# Side-chain swaps in a minibinder against a bacterial winged helix-turn-helix regulator

The target is a bacterial winged helix-turn-helix transcriptional regulator.

Target sequence: MLELTRPDGKTVTFNCPVEASLSVVAGKWKLVILWYLRSSILRFSELRRAMPDVTQQMLTAQLRELEADGVVKRRVYPQVPPKVEYSITEFGRTLDPLVDEMYRWGGVYIAHMRGHAEKRSRRQKR

Starting binder: ERYDDSDDGLIKALASAAYDFASAVESGADYRDELRRFERFLSEARERAKTSPKVRKYYEAFREYLREILREIAQ

Predicted complex (target, then binder):
């Protein structure tokens, strides 16, 4: 049993470190957000454009959770209308190898599924 | 709801509240908490504006921005 206190003062427990990782990055969108932020500082609208299937409400919630976990930071420029930018924190950079591996393995999966589709198409032609 | 008590800290808090309110309105979410927060920082900026020309500039700009958003909601 692993125990820690989060930045918000709450104590959480995990049976293994993988559960801790999931507490930060679980869900469809968080690792994709980190993928786009790893090389760029982006506005909300730029993230929306990169991820057209995410709703505004969902993207807002995902970014707030990543900010609360200290992985993403929000920078506010006090102009009118205000400009807000998102970037990865110094701590959030420690996730870069995980994000890279998710990208790499995603490619392995796509290639595997393309192989299945080609075999089915070839057999059906006859 | 904490911010550093400098003029820049207040200006950042005001801008952050304005952004959150505008975003809630744009998304069709319940914006009442965001509106209260934006109005609270405007009130604080109004008082600071009496002695800070820098804060006064931002207070006036964000006050007008709030009015613009409220007019859009009324339509």
């Amino acid at each position: 049993m692993l125990e820690l206190t989060r930045p918000d003062g709450k104590t959480v427990t995990f049976n293994c470190p993988v559960e801790a990782s999931l507490s930060v990055v679980a869900g469809k969108w968080k690792l994709v957000i980190l993928w786009y932020l790893r090389s760029s500082i982006l506005r909300f609208s730029e993230l929306r454009r990169a991820m057209p299937d995410v709703t505004q409400q969902m993207l807002t919630a995902q970014l707030r959770e990543l900010e609360a976990d200290g992985v993403v930071k929000r920078r506010v420029y006090p102009q009118v209308p205000p400009k807000v930018e998102y970037s990865i924190t110094e701590f959030g950079r420690t996730l870069d190898p995980l994000v890279d591996e998710m990208y790499r393995w995603g490619g392995v999966y796509i290639a595997h599924m393309r192989g299945h589709a080609e075999k089915r198409s070839r057999r059906q032609k006859r | 709801e904490r911010y550093d008590d400098s003029d820049d800290g207040l200006i950042k808090a005001l801008a952050s509240a304005a952004y959150d309110f505008a975003s809630a309105v744009e998304s069709g979410a319940d914006y009442r908490d965001e509106l209260r927060r934006f109005e609270r920082f405007l009130s604080e900026a109004r008082e600071r504006a009496k002695t800070s020309p820098k804060v006064r500039k931002y207070y006036e700009a964000f006050r007008e921005y709030l009015r613009e958003i409220l007019r859009e909601i009324a339509q």

Every structure and binding outcome here comes from computation, not from experimental measurement.

## 1. A18Y, Y19I, S23Y

With A18Y, Y19I and S23Y in place, predicted binding is far weaker than for the starting design, which remains the incumbent. In the binder's first helix, A18 grazes target P82, Y19 lies against target R74, P82 and V84, and S23 hydrogen-bonds to the backbone of target Q56. The candidate has no reliable pose. Two new tyrosines may crowd this face, but no swap can be singled out.

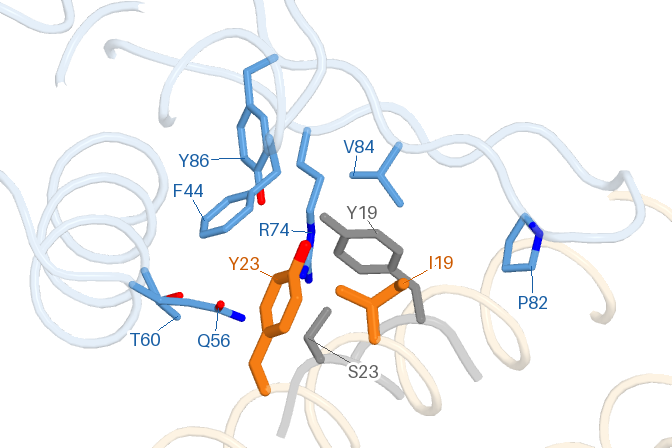
Y19I and S23Y near target Q56, R74, P82 and V84, with old side chains gray, new ones orange and target residues blue. In every panel, a dashed line is a polar contact in that particular model; some don't hold up in repeat predictions, and the text doesn't count them.

## 2. I11A, Y19L, E26V

The I11A, Y19L, E26V variant is predicted to bind much worse and is dropped. It shrinks the first-helix side chain resting on target P78, replaces the ring against target R74, P82 and V84, and removes a charge at the fringe of target Q56. The model cannot place it convincingly, so the cause stays open.

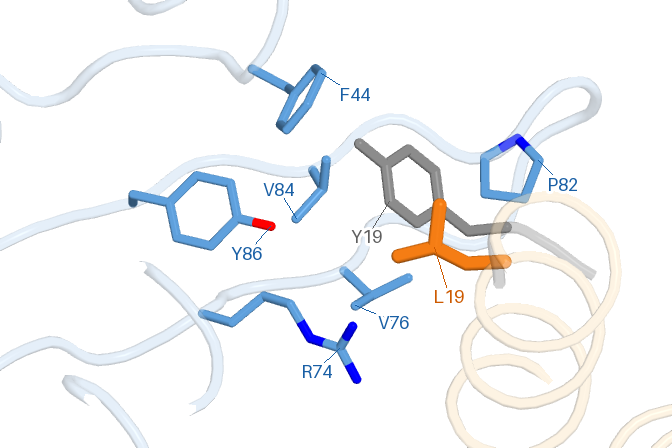
Y19L beside target R74, P82 and V84.

## 3. Y58L

If Y58L is made, binding is likely to be comparable, so the incumbent stays. In the binder's third helix, leucine packs against target P78 as tyrosine does, while binder F62 trades target P78 for Q79. A proline ring offers a nonpolar surface that either side chain can apparently cover.

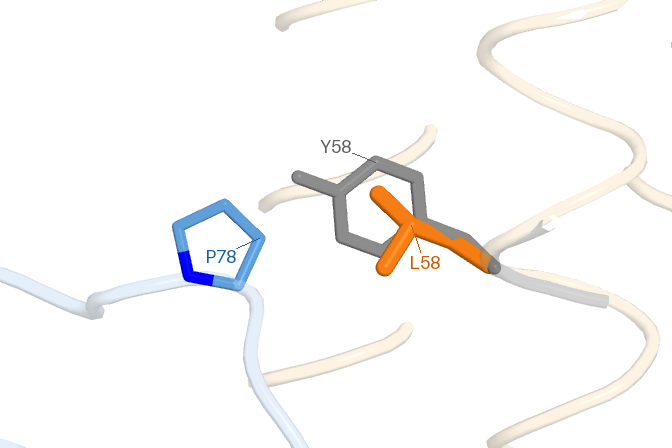
Y58L beside target P78.

## 4. I11S, E26Q, S27D

With I11S, E26Q and S27D, computed binding falls far below the incumbent's, and none is kept. Binder I11 covers target P78, while S27 rests on target Q56 and E26 just reaches it. No dependable pose emerges. Losing a hydrophobic contact or pressing a carboxylate into the interface could each be costly.

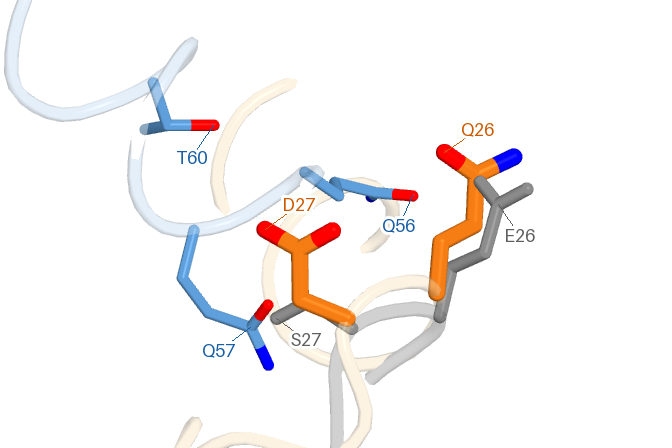
E26Q and S27D near target Q56, Q57 and T60, with the variant laid onto the earlier pose.

## 5. A15T, Y19A, S23N

The A15T, Y19A, S23N variant is predicted to bind better and becomes the incumbent. Binder A15 touches only target P78, whereas threonine also reaches V76 and P82. Alanine at binder position 19 keeps target P82 but releases R74 and V84, and N23 packs on target F44 in place of serine's hydrogen bond to the Q56 backbone.

Elsewhere, binder S27 gains a hydrogen bond to target R48, binder Y58 gains one to the target P78 backbone, and binder F62 leaves that proline. Removing a large ring may let the first helix seat differently, though the three swaps share the credit.

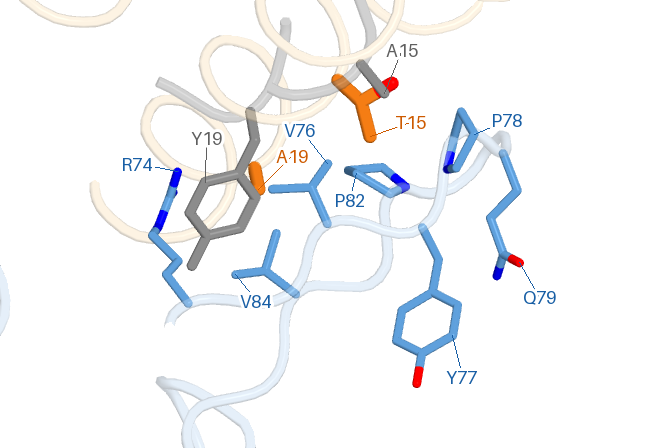
A15T and Y19A near target R74, V76, P78, P82 and V84.

## 6. R2D, D33R, Y58L

If R2D, D33R and Y58L are made, binding is likely to be about the same, and the incumbent holds. Binder positions 2, in a loop, and 33, in the second helix, have no lasting target contact with either charge. L58 still covers target P78 but cannot hydrogen-bond to its backbone, and binder F62 picks up target Q79. That hydrogen bond looks dispensable.

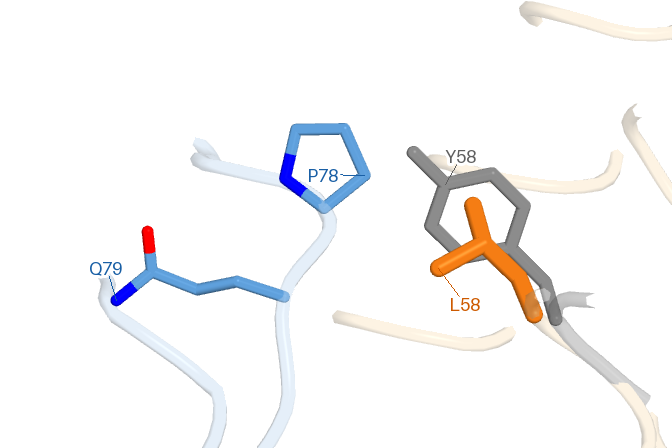
Y58L beside target P78 and Q79.

## 7. S16E, A61I

With S16E and A61I in place, predicted binding is weaker, so both are dropped. In the first helix, glutamate turns serine's hydrogen bond with target R74 into a salt bridge and packs on target R74 and V76. In the third, isoleucine sits on target V80 as alanine does, and binder F62 gains target Q79.

However, binder S27 loses target R48 and Q56, and binder Y58 loses its backbone hydrogen bond. The added bulk may nudge the helices enough to outweigh an attractive local pairing.

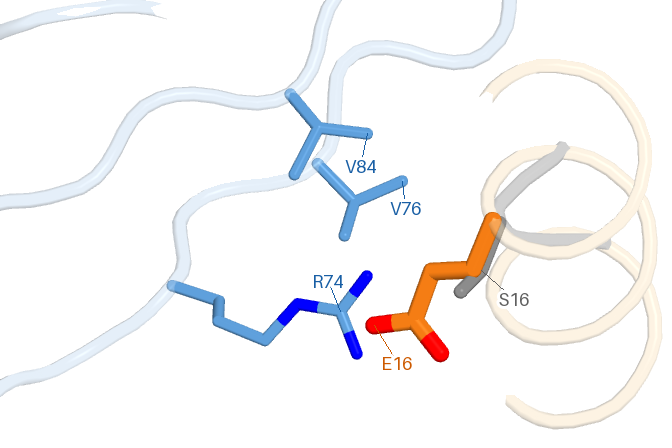
S16E beside target R74, V76 and V84.

## 8. F62L

The F62L variant is expected to bind far worse and is discarded. From the third helix, binder F62 spans target V80 and P82, and with leucine the model finds no trustworthy pose. This is a lone swap, so it suggests that hydrophobicity is not enough here: the reach and flat face of the ring probably matter.

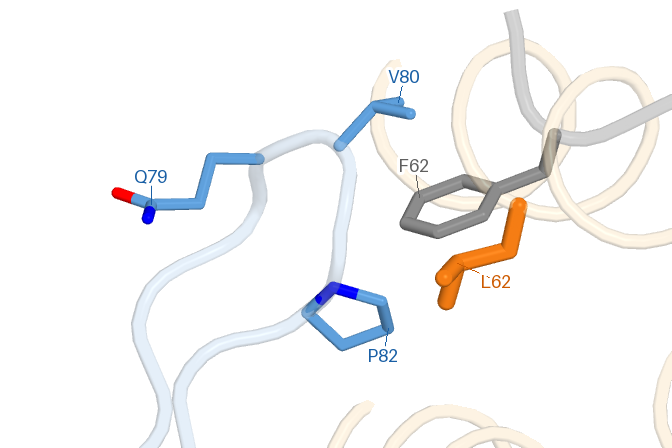
F62L near target Q79, V80 and P82.

## 9. D20E, E34R, A61V

If D20E, E34R and A61V are made, binding is likely to be much poorer, leaving the incumbent unchanged. The swaps lengthen the acid paired with target R74, reverse a second-helix charge that skims target Q56, and put a branched side chain against target V80. With no reliable pose, their effects cannot be separated.

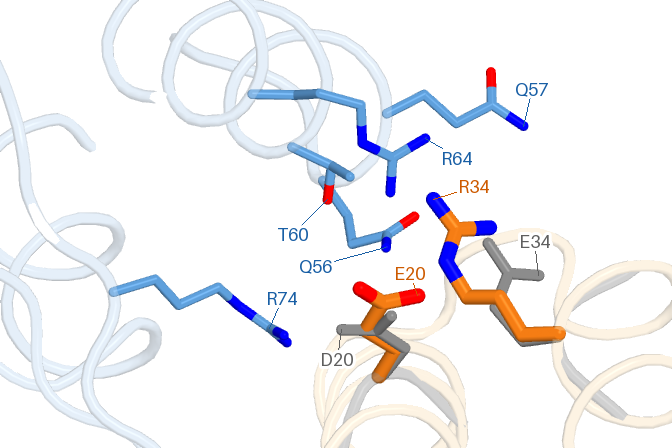
D20E and E34R near target Q56, R64 and R74, with the variant laid onto the earlier pose.

## 10. A18V, D30N

With A18V and D30N, modelled binding is far weaker, and neither is kept. V18 only brushes target V76 and P82, and N30, in a binder loop, loses aspartate's faint contact with target Q57. The pose shifts: binder T15 leaves target P78 and P82, binder A19 moves from target P82 to R74, and binder K57 and A61 land on target P78. Valine may act as a wedge, although it is not tested alone.

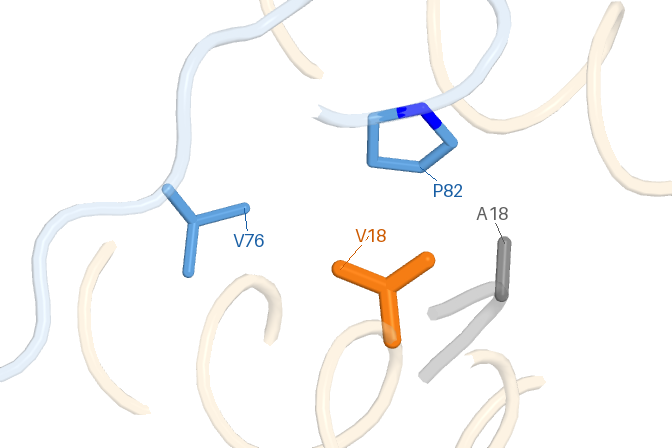
A18V beside target V76 and P82.

## 11. S16N, A18M

The S16N, A18M variant is predicted to bind much worse and is set aside. N16 retains the hydrogen bond to target R74, and M18 packs on target V76 and P82, where alanine only grazes P82. Again the binder shifts, with its T15 losing target P78 and P82 and its A19 leaving P82 for R74 and V84. A new hydrogen bond from binder N23 to target Y86 does not compensate. Bulk at binder position 18 seems to displace its neighbours from the prolines.

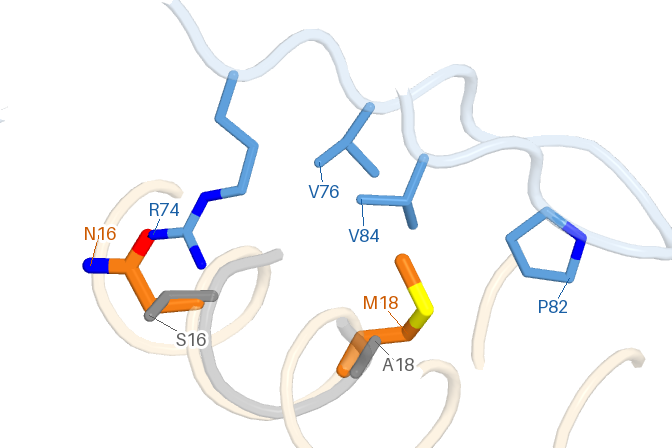
S16N and A18M near target R74, V76 and P82, with the old binder laid onto the new pose.

## 12. Y58V

If Y58V is made, binding is likely to be far poorer, so tyrosine stays. Binder Y58 covers target P78 and hydrogen-bonds to its backbone; the valine candidate yields no credible pose. Leucine lacks that bond too and is tolerated, so valine's shorter reach or its beta branch, which suits helices poorly, is the likelier problem.

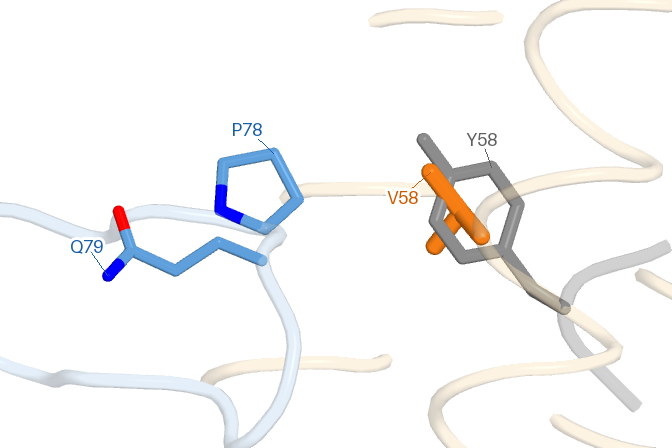
Y58V beside target P78 and Q79.

## 13. N23M, S27K, Y65M

With N23M, S27K and Y65M in place, predicted binding is far weaker, and the incumbent stands. Binder N23 contacts target F44, S27 contacts target R48 and Q56, and Y65, in the third helix, lies across target V80, P81 and P82. The candidate cannot be placed reliably. Lysine near an arginine and the loss of a ring over two prolines are both plausible causes.

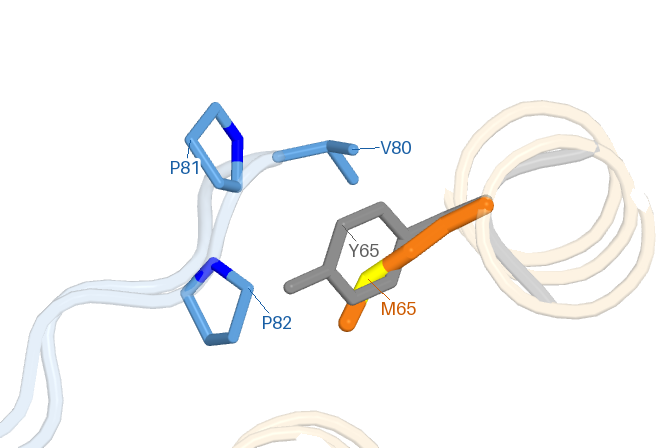
Y65M near target V80, P81 and P82, with the variant laid onto the earlier pose.

## 14. S27G

The S27G variant is predicted to bind better and takes over as incumbent. Serine, in the first helix, hydrogen-bonds to target R48 and packs on target Q56, while glycine makes only glancing contact with R48. The contacts do not explain the gain, though extra room or backbone freedom might.

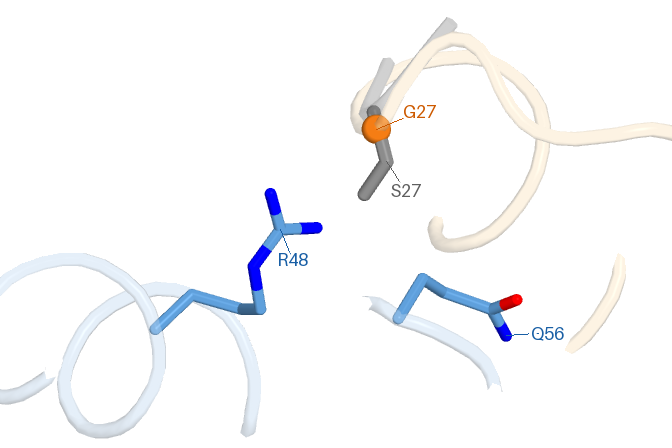
S27G near target R48 and Q56.

## 15. D20S

If D20S is made, binding is likely to be poorer, so aspartate stays. Binder D20 forms a salt bridge with target R74, whereas serine loses it and merely brushes target Q56. With target R64 also nearby, this patch appears to reward a negative charge that a hydroxyl cannot supply.

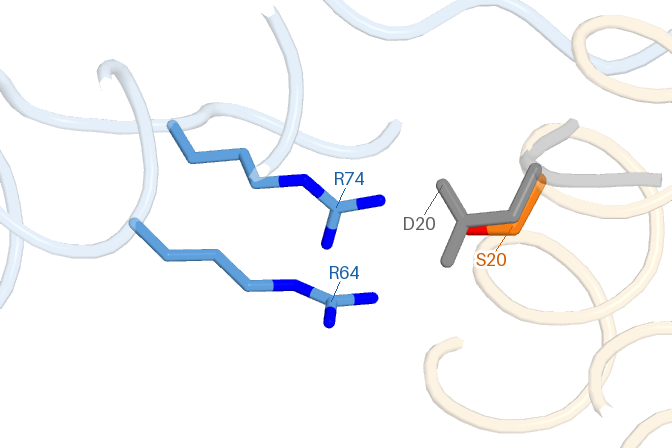
D20S near target R64 and R74.

## 16. Y58L

With Y58L on the current incumbent, computed binding is about the same, and the swap is not adopted. Leucine again keeps the packing on target P78 and gives up the backbone hydrogen bond. Covering the proline seems to be this position's main job.

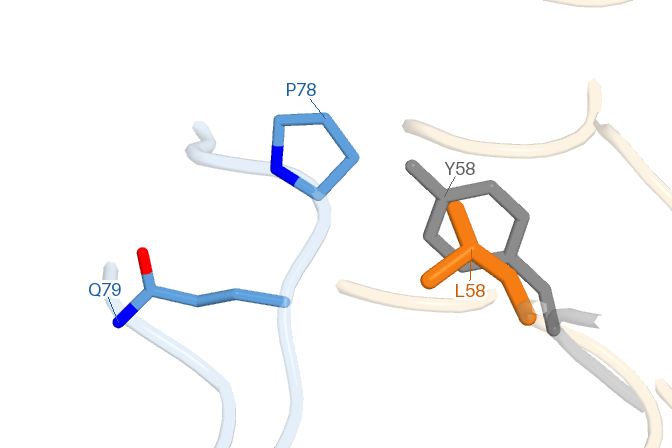
Y58L next to target P78 and Q79.

## 17. Y58H, F62Y

The Y58H, F62Y variant is expected to bind far worse and is dropped. Histidine preserves both the packing and the backbone hydrogen bond at target P78. Y62 still spans target V80 and P82 and adds a hydrogen bond to the target Q79 backbone. These contacts do not account for the loss; one possibility is the cost of stripping water from more polar rings.

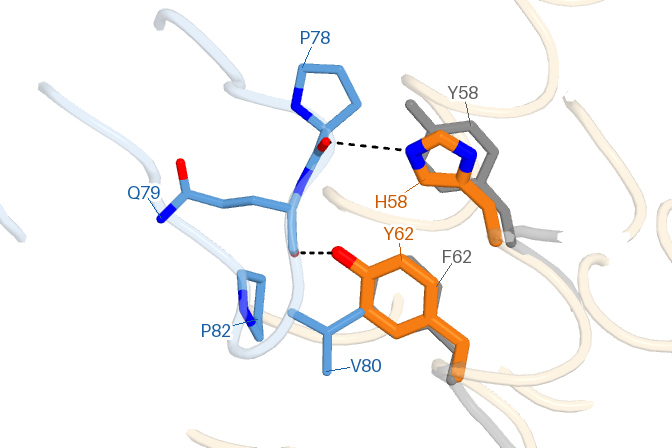
Y58H and F62Y near target P78, Q79, V80 and P82.

## 18. K12I, A24M

If K12I and A24M are made, binding is likely to be better, and this candidate becomes the incumbent. Binder K12 hardly reaches target V76, but isoleucine packs on both V76 and P78, a nonpolar match. Farther along the first helix, A24 only skims target Q56, while the long, flexible methionine lies against Q56, Q57 and T60. Both plausibly fill unused space, and either could carry the gain.

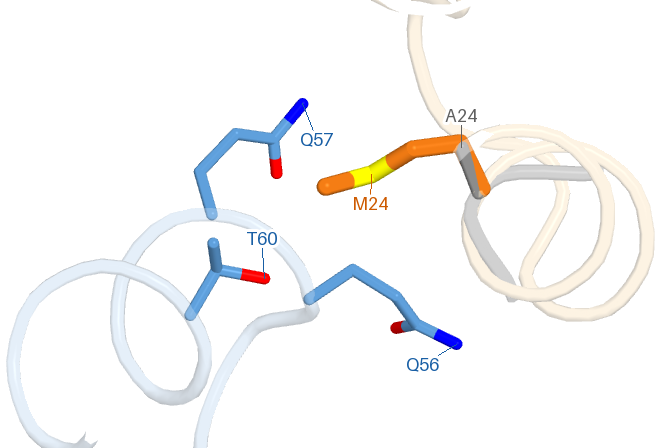
A24M beside target Q56, Q57 and T60.

## The resulting design

The best design overall is candidate 18, which carries K12I, A15T, Y19A, S23N, A24M and S27G. Its interface is modelled with confidence, and it is predicted to bind far better than the start.

Final binder: ERYDDSDDGLIIALTSAAADFANMVEGGADYRDELRRFERFLSEARERAKTSPKVRKYYEAFREYLREILREIAQ

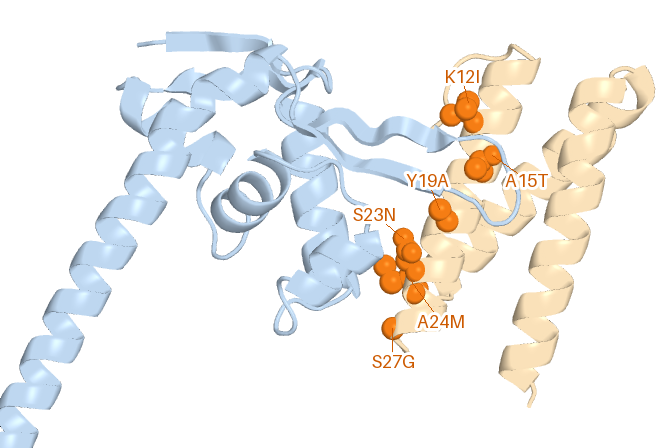
The whole final complex, with the target pale blue, the binder pale orange and side chains that differ from the start as orange spheres.

## What this target wants

The predictions favor covering the target's V76 and its P78 to P82 loop with largely nonpolar surface from two helices. The binder's first helix supplies I12, T15 and a small A19. Its third supplies Y58, A61, F62 and Y65. Single swaps support phenylalanine over leucine at binder position 62, and tyrosine or leucine over valine at 58.

Beside that patch, they favor an acid at binder position 20, which in the final model bridges target R64 and R74, with binder S16 also hydrogen-bonding to R74. Farther along, the favored design has N23 against target F44, M24 against target Q56, Q57 and T60, and glycine at 27.

Be wary of enlarging binder A18 or A61: every candidate that does so is predicted to bind worse, though always alongside other swaps. Above all, the predictions favor keeping the binder seated on the proline-rich loop, and an extra hydrogen bond or salt bridge does not by itself signal a better design.